Biochemist: The target is an XRE family transcriptional regulator, or possibly one domain of it, and the binder is a 94-residue minibinder.

Target sequence: MENVQLASRIRAFRKLKGLTQQELAAGTGISLAILGTIERGNRKVSEQELERIASVLNISVEEMQGK

Starting binder: PSPRIARPLRDLVRLLRRAGFSPEDTRNTARALRRMDRVYRRYVLGEEVEPEEEDEEDPGDTVQAFIVMVERVGRRLPPSMRREFLNIIRRAFQ

Structure prediction before any mutation:
């Protein structure tokens, strides 16, 4: 999945779960600035970051990636 | 909820409960449909819809959350309920 498509899905799942960007940042331990950059598609999401995001959202990494 | 989606919304909640969705997942799914209806009424039907402060970001964000909601719910439903679900969604936005 392209970086922009993954970023869009991360933001969409966060909003579906009713979380603010600040809440997701706090739950994942990813700084708010970095999370914002991830959601805008301006930074590649590392495997570890994706695992943390998926965990907080209670969604599998596979589902986050559209698989 | 607006009169437009009152029946689809009721049918959706009933379907999700039959399928064993948690109260939280049911609320989140219903909220995504309500928000998409507001976007649809405002931008497709041209209605004057009062903005809600919580969703005053780009309407594209609401559309994307709706799309991932449909994808997620569809993956969790058995085929017959999935067909019923998709029919509910289609009728909400004829």
């Amino acid at each position: 999945m392209e970086n922009v498509q993954l970023a869009s899905r991360i933001r969409a799942f966060r909003k579906l779960k009713g979380l603010t960007q600040q809440e997701l940042a706090a739950g994942t331990g990813i700084s708010l600035a970095i999370l914002g950059t991830i959601e805008r598609g301006n930074r590649k999401v590392s495997e570890q970051e994706l695992e943390r995001i998926a965990s907080v959202l209670n969604i599998s990494v596979e589902e986050m990636q559209g698989k | 909820p607006s009169p437009r989606i009152a029946r689809p919304l009721r049918d959706l909640v009933r379907l999700l409960r039959r399928a064993g969705f948690s109260p939280e997942d049911t609320r989140n799914t219903a909220r995504a449909l309500r928000r998409m209806d507001r976007v649809y009424r405002r931008y497709v039907l041209g209605e004057e819809v009062e903005p809600e402060e919580e969703d005053e970001e780009d309407p594209g964000d609401t559309v994307q959350a709706f799309i991932v909601m449909v994808e997620r719910v569809g993956r969790r439903l058995p085929p017959s309920m999935r067909r019923e679900f998709l029919n509910i969604i289609r009728r909400a936005f004829q």

Where do they meet?

Structural biologist: Mainly along a target helix running through Arg9, Ala12, Phe13, Lys15 and Leu16, where basic residues flank a hydrophobic patch. All structures and binding effects here are predictions; none are measured.

Biochemist: Does the binder swap Ala32Val weaken or strengthen its grip?

Structural biologist: It strengthens the predicted grip and gives us the current lead. Alanine, on the binder's second helix, only grazes target Leu16, whereas valine packs against it, probably filling a gap. Binder Arg31 also gains a hydrogen bond to the backbone of target Lys15, while binder Asp61 loses its salt bridge to that lysine.

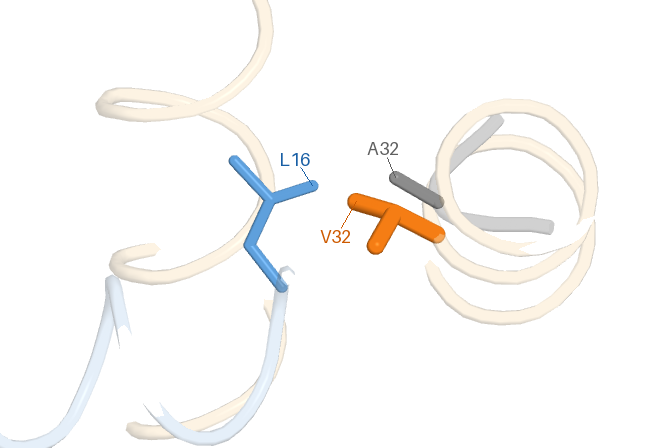
Ala32Val beside target Leu16, with the old side chain gray, the new one orange and target residues blue. Each close-up shows one of several predicted models, with close polar atoms joined by dashes; the description keeps to bonds found in a majority of the models.

Biochemist: If we make Thr29Ile, do we lose affinity?

Structural biologist: No, predicted affinity holds, and the lead stays. Threonine, also on helix 2, has no steady target contact. Isoleucine brushes target Leu16, but binder Val32, Asp61 and Val68 each lose some packing, which may cancel any benefit.

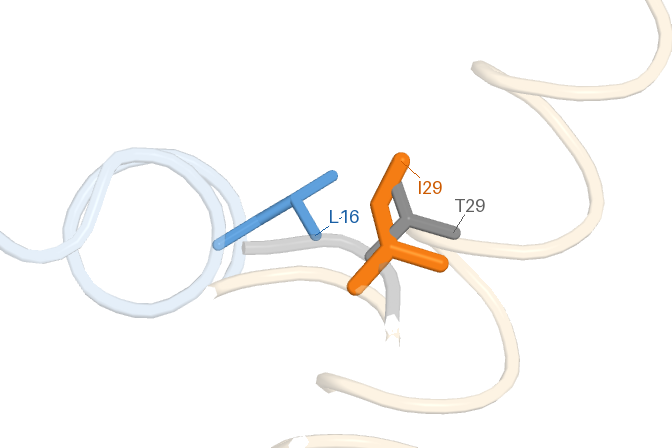
Thr29Ile beside target Leu16.

Biochemist: Pick the word for binding with Glu71Phe: stronger or weaker?

Structural biologist: Far weaker, as modelled. The glutamate on helix 3 forms a salt bridge with target Arg9, and the variant has no reliable bound arrangement. An aromatic ring presumably cannot replace that charge pairing.

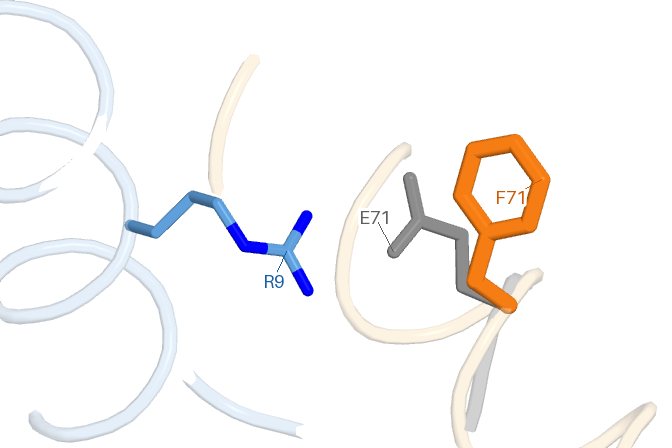
Glu71Phe overlaid on the earlier pose, with target Arg9.

Biochemist: Is Met69His likely to gain or lose affinity?

Structural biologist: It is predicted to lose a great deal. Methionine on helix 3 rests against target Leu16; with histidine, the binder cannot be placed confidently. A rigid, polar ring probably suits that leucine less than a flexible, greasy chain.

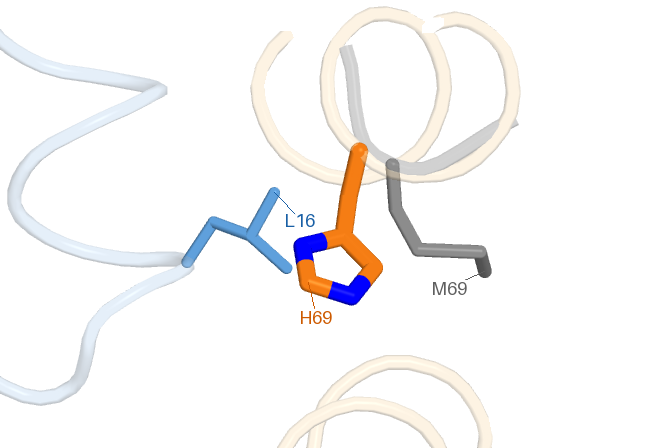
Met69His overlaid on the earlier pose, with target Leu16.

Biochemist: Is binding impaired by Arg75Glu?

Structural biologist: Yes, severely, in the prediction. This helix 3 arginine lies against target Glu63 and hydrogen-bonds to the backbone of target Lys67. The variant's placement is uncertain, but glutamate cannot donate that bond and may repel Glu63.

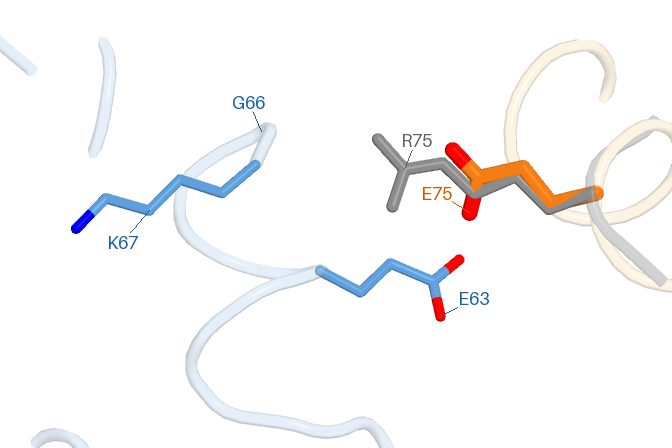
Arg75Glu overlaid on the earlier pose, with target Glu63 and Lys67.

Biochemist: What does Glu56Gly do to the grip?

Structural biologist: The computed grip is essentially unchanged, so the lead stands. This loop glutamate packs and forms a salt bridge with target Lys15. Glycine gives up both, suggesting they are dispensable.

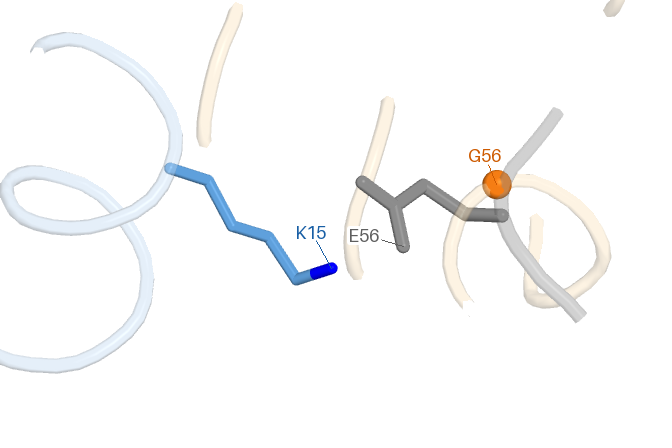
Glu56Gly beside target Lys15.

Biochemist: Do we lose affinity with Glu56Lys?

Structural biologist: No, we are predicted to gain it, and Ala32Val/Glu56Lys becomes the current lead. Lysine also gives up target Lys15 and finds no steady partner, so the contacts don't explain the gain. Since glycine brings no benefit, removing the acid seems insufficient; positive charge might help the binder's very acidic loop.

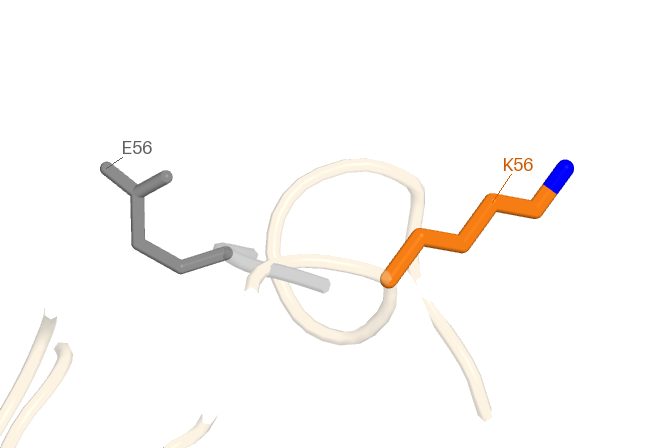
Glu56Lys, with the old binder overlaid on the new pose and no target residue near enough to draw.

Biochemist: Stronger or weaker with Arg75Leu?

Structural biologist: Much weaker, by prediction, with no dependable docking. Leucine cannot make arginine's hydrogen bond to the backbone of target Lys67. As it is neutral, repulsion from target Glu63 is probably not the only way to upset this position.

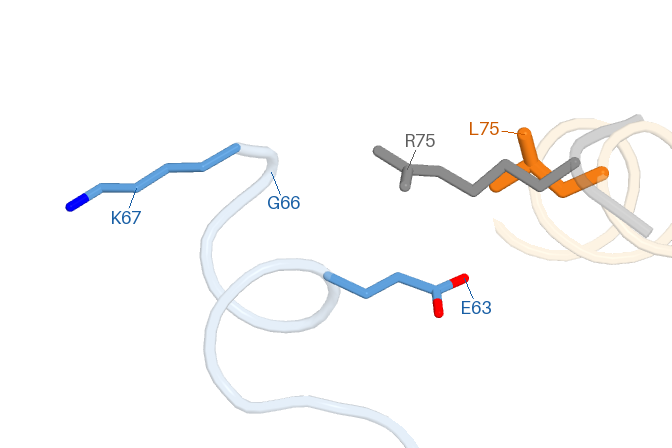
Arg75Leu near target Glu63 and Lys67.

Biochemist: How do you assess the affinity of Asn28Ser?

Structural biologist: A large loss is expected. Asparagine on helix 2 hydrogen-bonds to the backbone of target Lys17, and the serine design yields no convincing complex. Serine is polar too, but may be too short to reach.

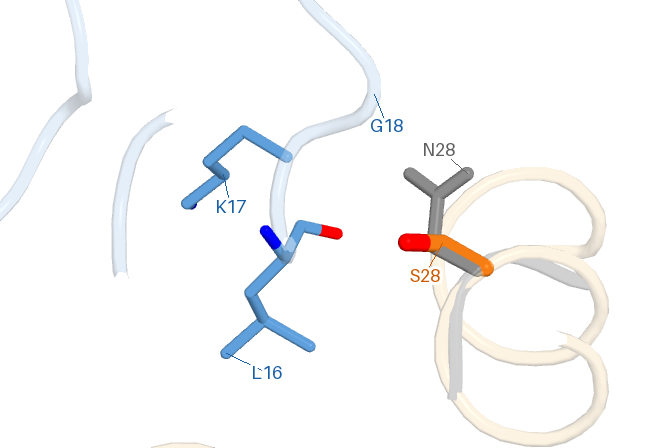
Asn28Ser overlaid on the earlier pose, with target Leu16, Lys17 and Gly18.

Biochemist: Does Val68Tyr impair binding?

Structural biologist: Yes, modelled binding falls sharply. Valine on helix 3 nestles against target Ala12, Phe13 and Leu16. Tyrosine leaves the pose unresolved, probably because its ring is too bulky for that spot.

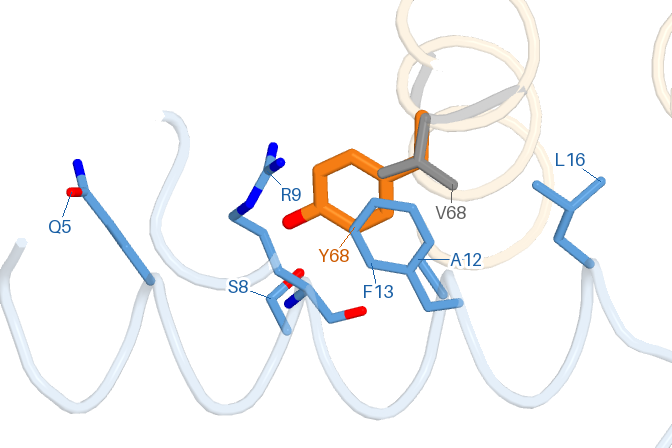
Val68Tyr overlaid on the earlier pose, with target residues including Ala12, Phe13 and Leu16.

Biochemist: Does Glu57Phe tighten or loosen the grip?

Structural biologist: It greatly loosens the predicted grip. This loop glutamate forms a salt bridge with target Lys15, which phenylalanine cannot do, and no trustworthy pose emerges. With binder position 56 now a lysine, this acid may be especially hard to spare.

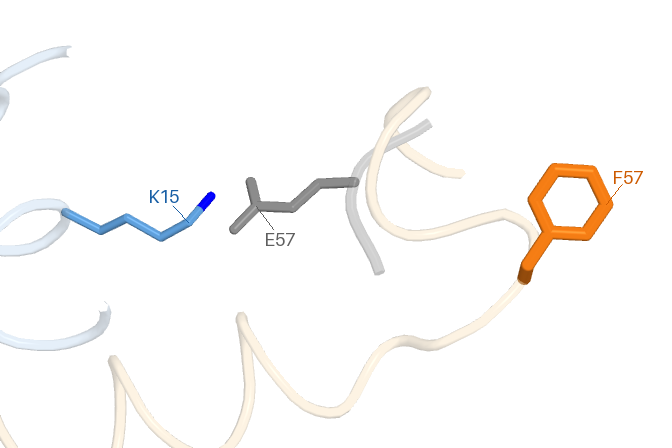
Glu57Phe overlaid on the earlier pose, with target Lys15.

Biochemist: If we make Gln64Met, does affinity fall?

Structural biologist: No, computed affinity rises greatly, and the swap joins the current lead. Glutamine on helix 3 skims target Ser8 and Ala12; methionine skims those and target Arg9. So small a contact change hardly explains the gain, though a nonpolar chain may be easier to bury beside alanine.

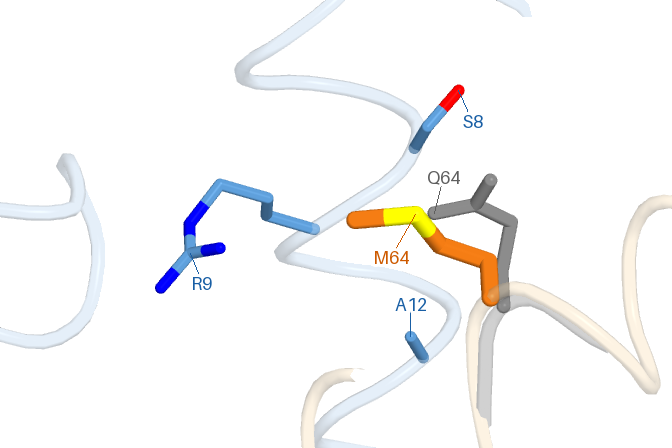
Gln64Met beside target Ser8, Arg9 and Ala12.

Biochemist: Which word fits Glu57Lys: stronger or weaker?

Structural biologist: Weaker, by a wide predicted margin. Glutamate packs and pairs with target Lys15, while the variant has no well-defined binding mode. Like phenylalanine, lysine forfeits the salt bridge, and it may add repulsion. The same charge reversal thus fares very differently at neighbouring positions.

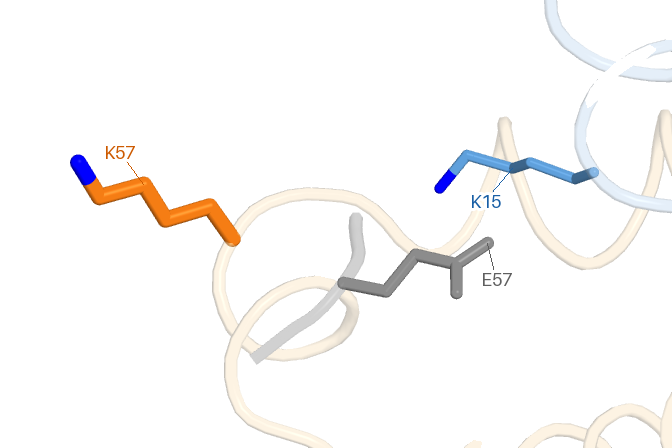
Glu57Lys overlaid on the earlier pose, with target Lys15.

Biochemist: Would Arg31His gain or lose affinity?

Structural biologist: It is expected to lose heavily. Arginine reaches from helix 2 to hydrogen-bond with the backbone of target Lys15. Histidine, probably too short, makes no lasting contact. Packing also disappears between binder Glu57 and target Lys15, and between binder Asp61 and target Arg11.

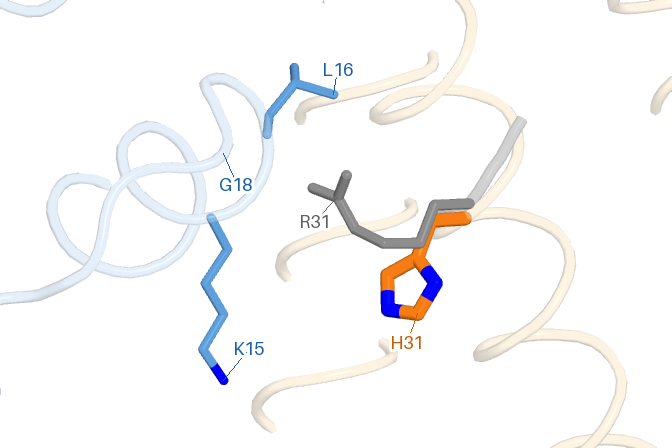
Arg31His near target Lys15, Leu16 and Gly18.

Biochemist: Is binding impaired by Arg75Leu now that the lead carries Met64?

Structural biologist: Yes, predicted binding is impaired, though less drastically than before. Leucine keeps the packing against target Glu63, but loses the salt bridge arginine makes with it in this lead, along with the bond to target Lys67's backbone. Packing alone appears insufficient.

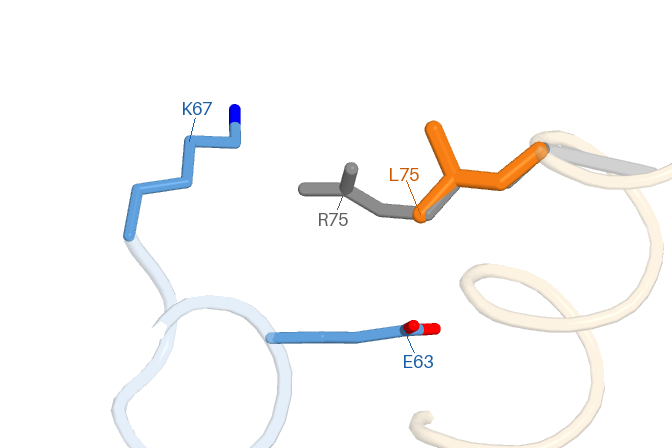
Arg75Leu beside target Glu63 and Lys67.

Biochemist: Does Val32Phe weaken or strengthen the grip?

Structural biologist: It weakens the modelled grip drastically. Valine fits against target Leu16, but phenylalanine gives no credible docked structure. The ring probably overfills the space.

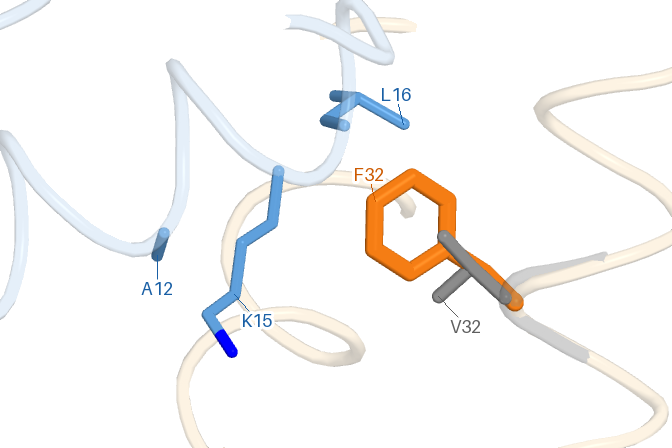
Val32Phe overlaid on the earlier pose, with target Ala12, Lys15 and Leu16.

Biochemist: Does Val32Ala cost affinity?

Structural biologist: Yes, predicted affinity drops steeply, so valine stays. Packing against target Leu16 dwindles to a light touch. Binder Asn28 and Arg31 lose their hydrogen bonds to the target backbone, and binder Glu57 its packing on target Lys15, although Asn28 gains packing on target Lys17. Valine may help seat the surrounding contacts.

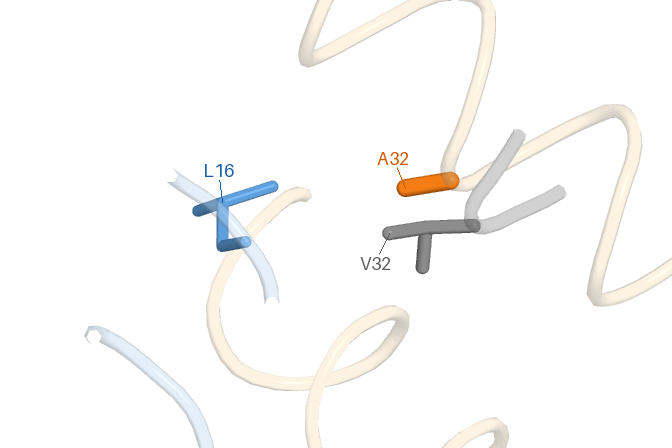
Val32Ala beside target Leu16.

Biochemist: Is binding stronger or weaker with Arg72Tyr?

Structural biologist: Far stronger, as predicted, and this design becomes the current lead. Arginine on helix 3 touches target Leu16, hydrogen-bonds to target Asn58's backbone and pairs with target Glu63. Tyrosine instead packs against target Phe13, Leu16, Lys17 and Ile59, and hydrogen-bonds to Lys17. A ring with a polar tip seems well suited to this hydrophobic patch and its charged rim.

Meanwhile, target Lys17 gains a salt bridge from binder Asp25 and packing from binder Asn28, and binder Arg76 replaces Arg75 in pairing with target Glu63.

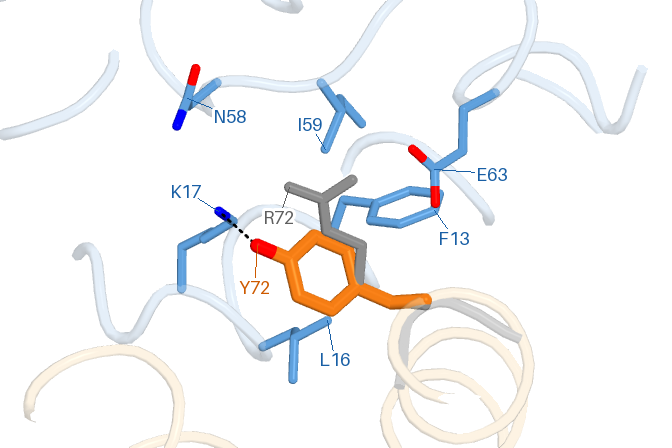
Arg72Tyr among target Phe13, Leu16, Lys17, Asn58, Ile59 and Glu63.

Biochemist: Which design is best overall?

Structural biologist: Ala32Val/Glu56Lys/Gln64Met/Arg72Tyr. It is predicted to bind far better than the start, with a confidently modelled interface.

Final binder: PSPRIARPLRDLVRLLRRAGFSPEDTRNTARVLRRMDRVYRRYVLGEEVEPEEEDKEDPGDTVMAFIVMVEYVGRRLPPSMRREFLNIIRRAFQ

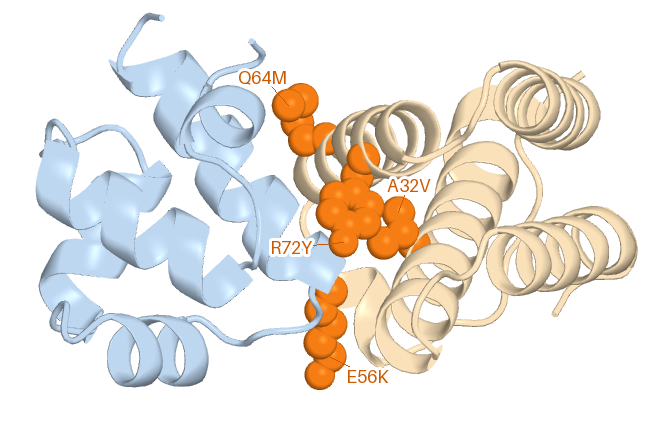
The whole final complex, with the target pale blue, the binder pale orange and side chains that differ from the start as orange spheres.

Biochemist: So what does this target want from a binder?

Structural biologist: The predictions favor closely fitted hydrophobic side chains around target Leu16: valines at binder positions 32 and 68, methionine at 69 and tyrosine at 72. They also favor binder Met64 and Lys56, for less clear reasons.

Around that core, they favor hydrogen-bond donors long enough to reach the target backbone, namely binder Asn28, Arg31 and Arg75, and acids at binder positions 57 and 71 facing target Lys15 and Arg9. Binder Asp25, Asp61 and Arg76 add salt bridges, though no swap tests them individually.

They disfavor aromatic bulk at binder positions 32 and 68, alanine at 32, histidine at 69, shorter donors at 28 and 31, and removing or reversing the charges at 57, 71 and 75.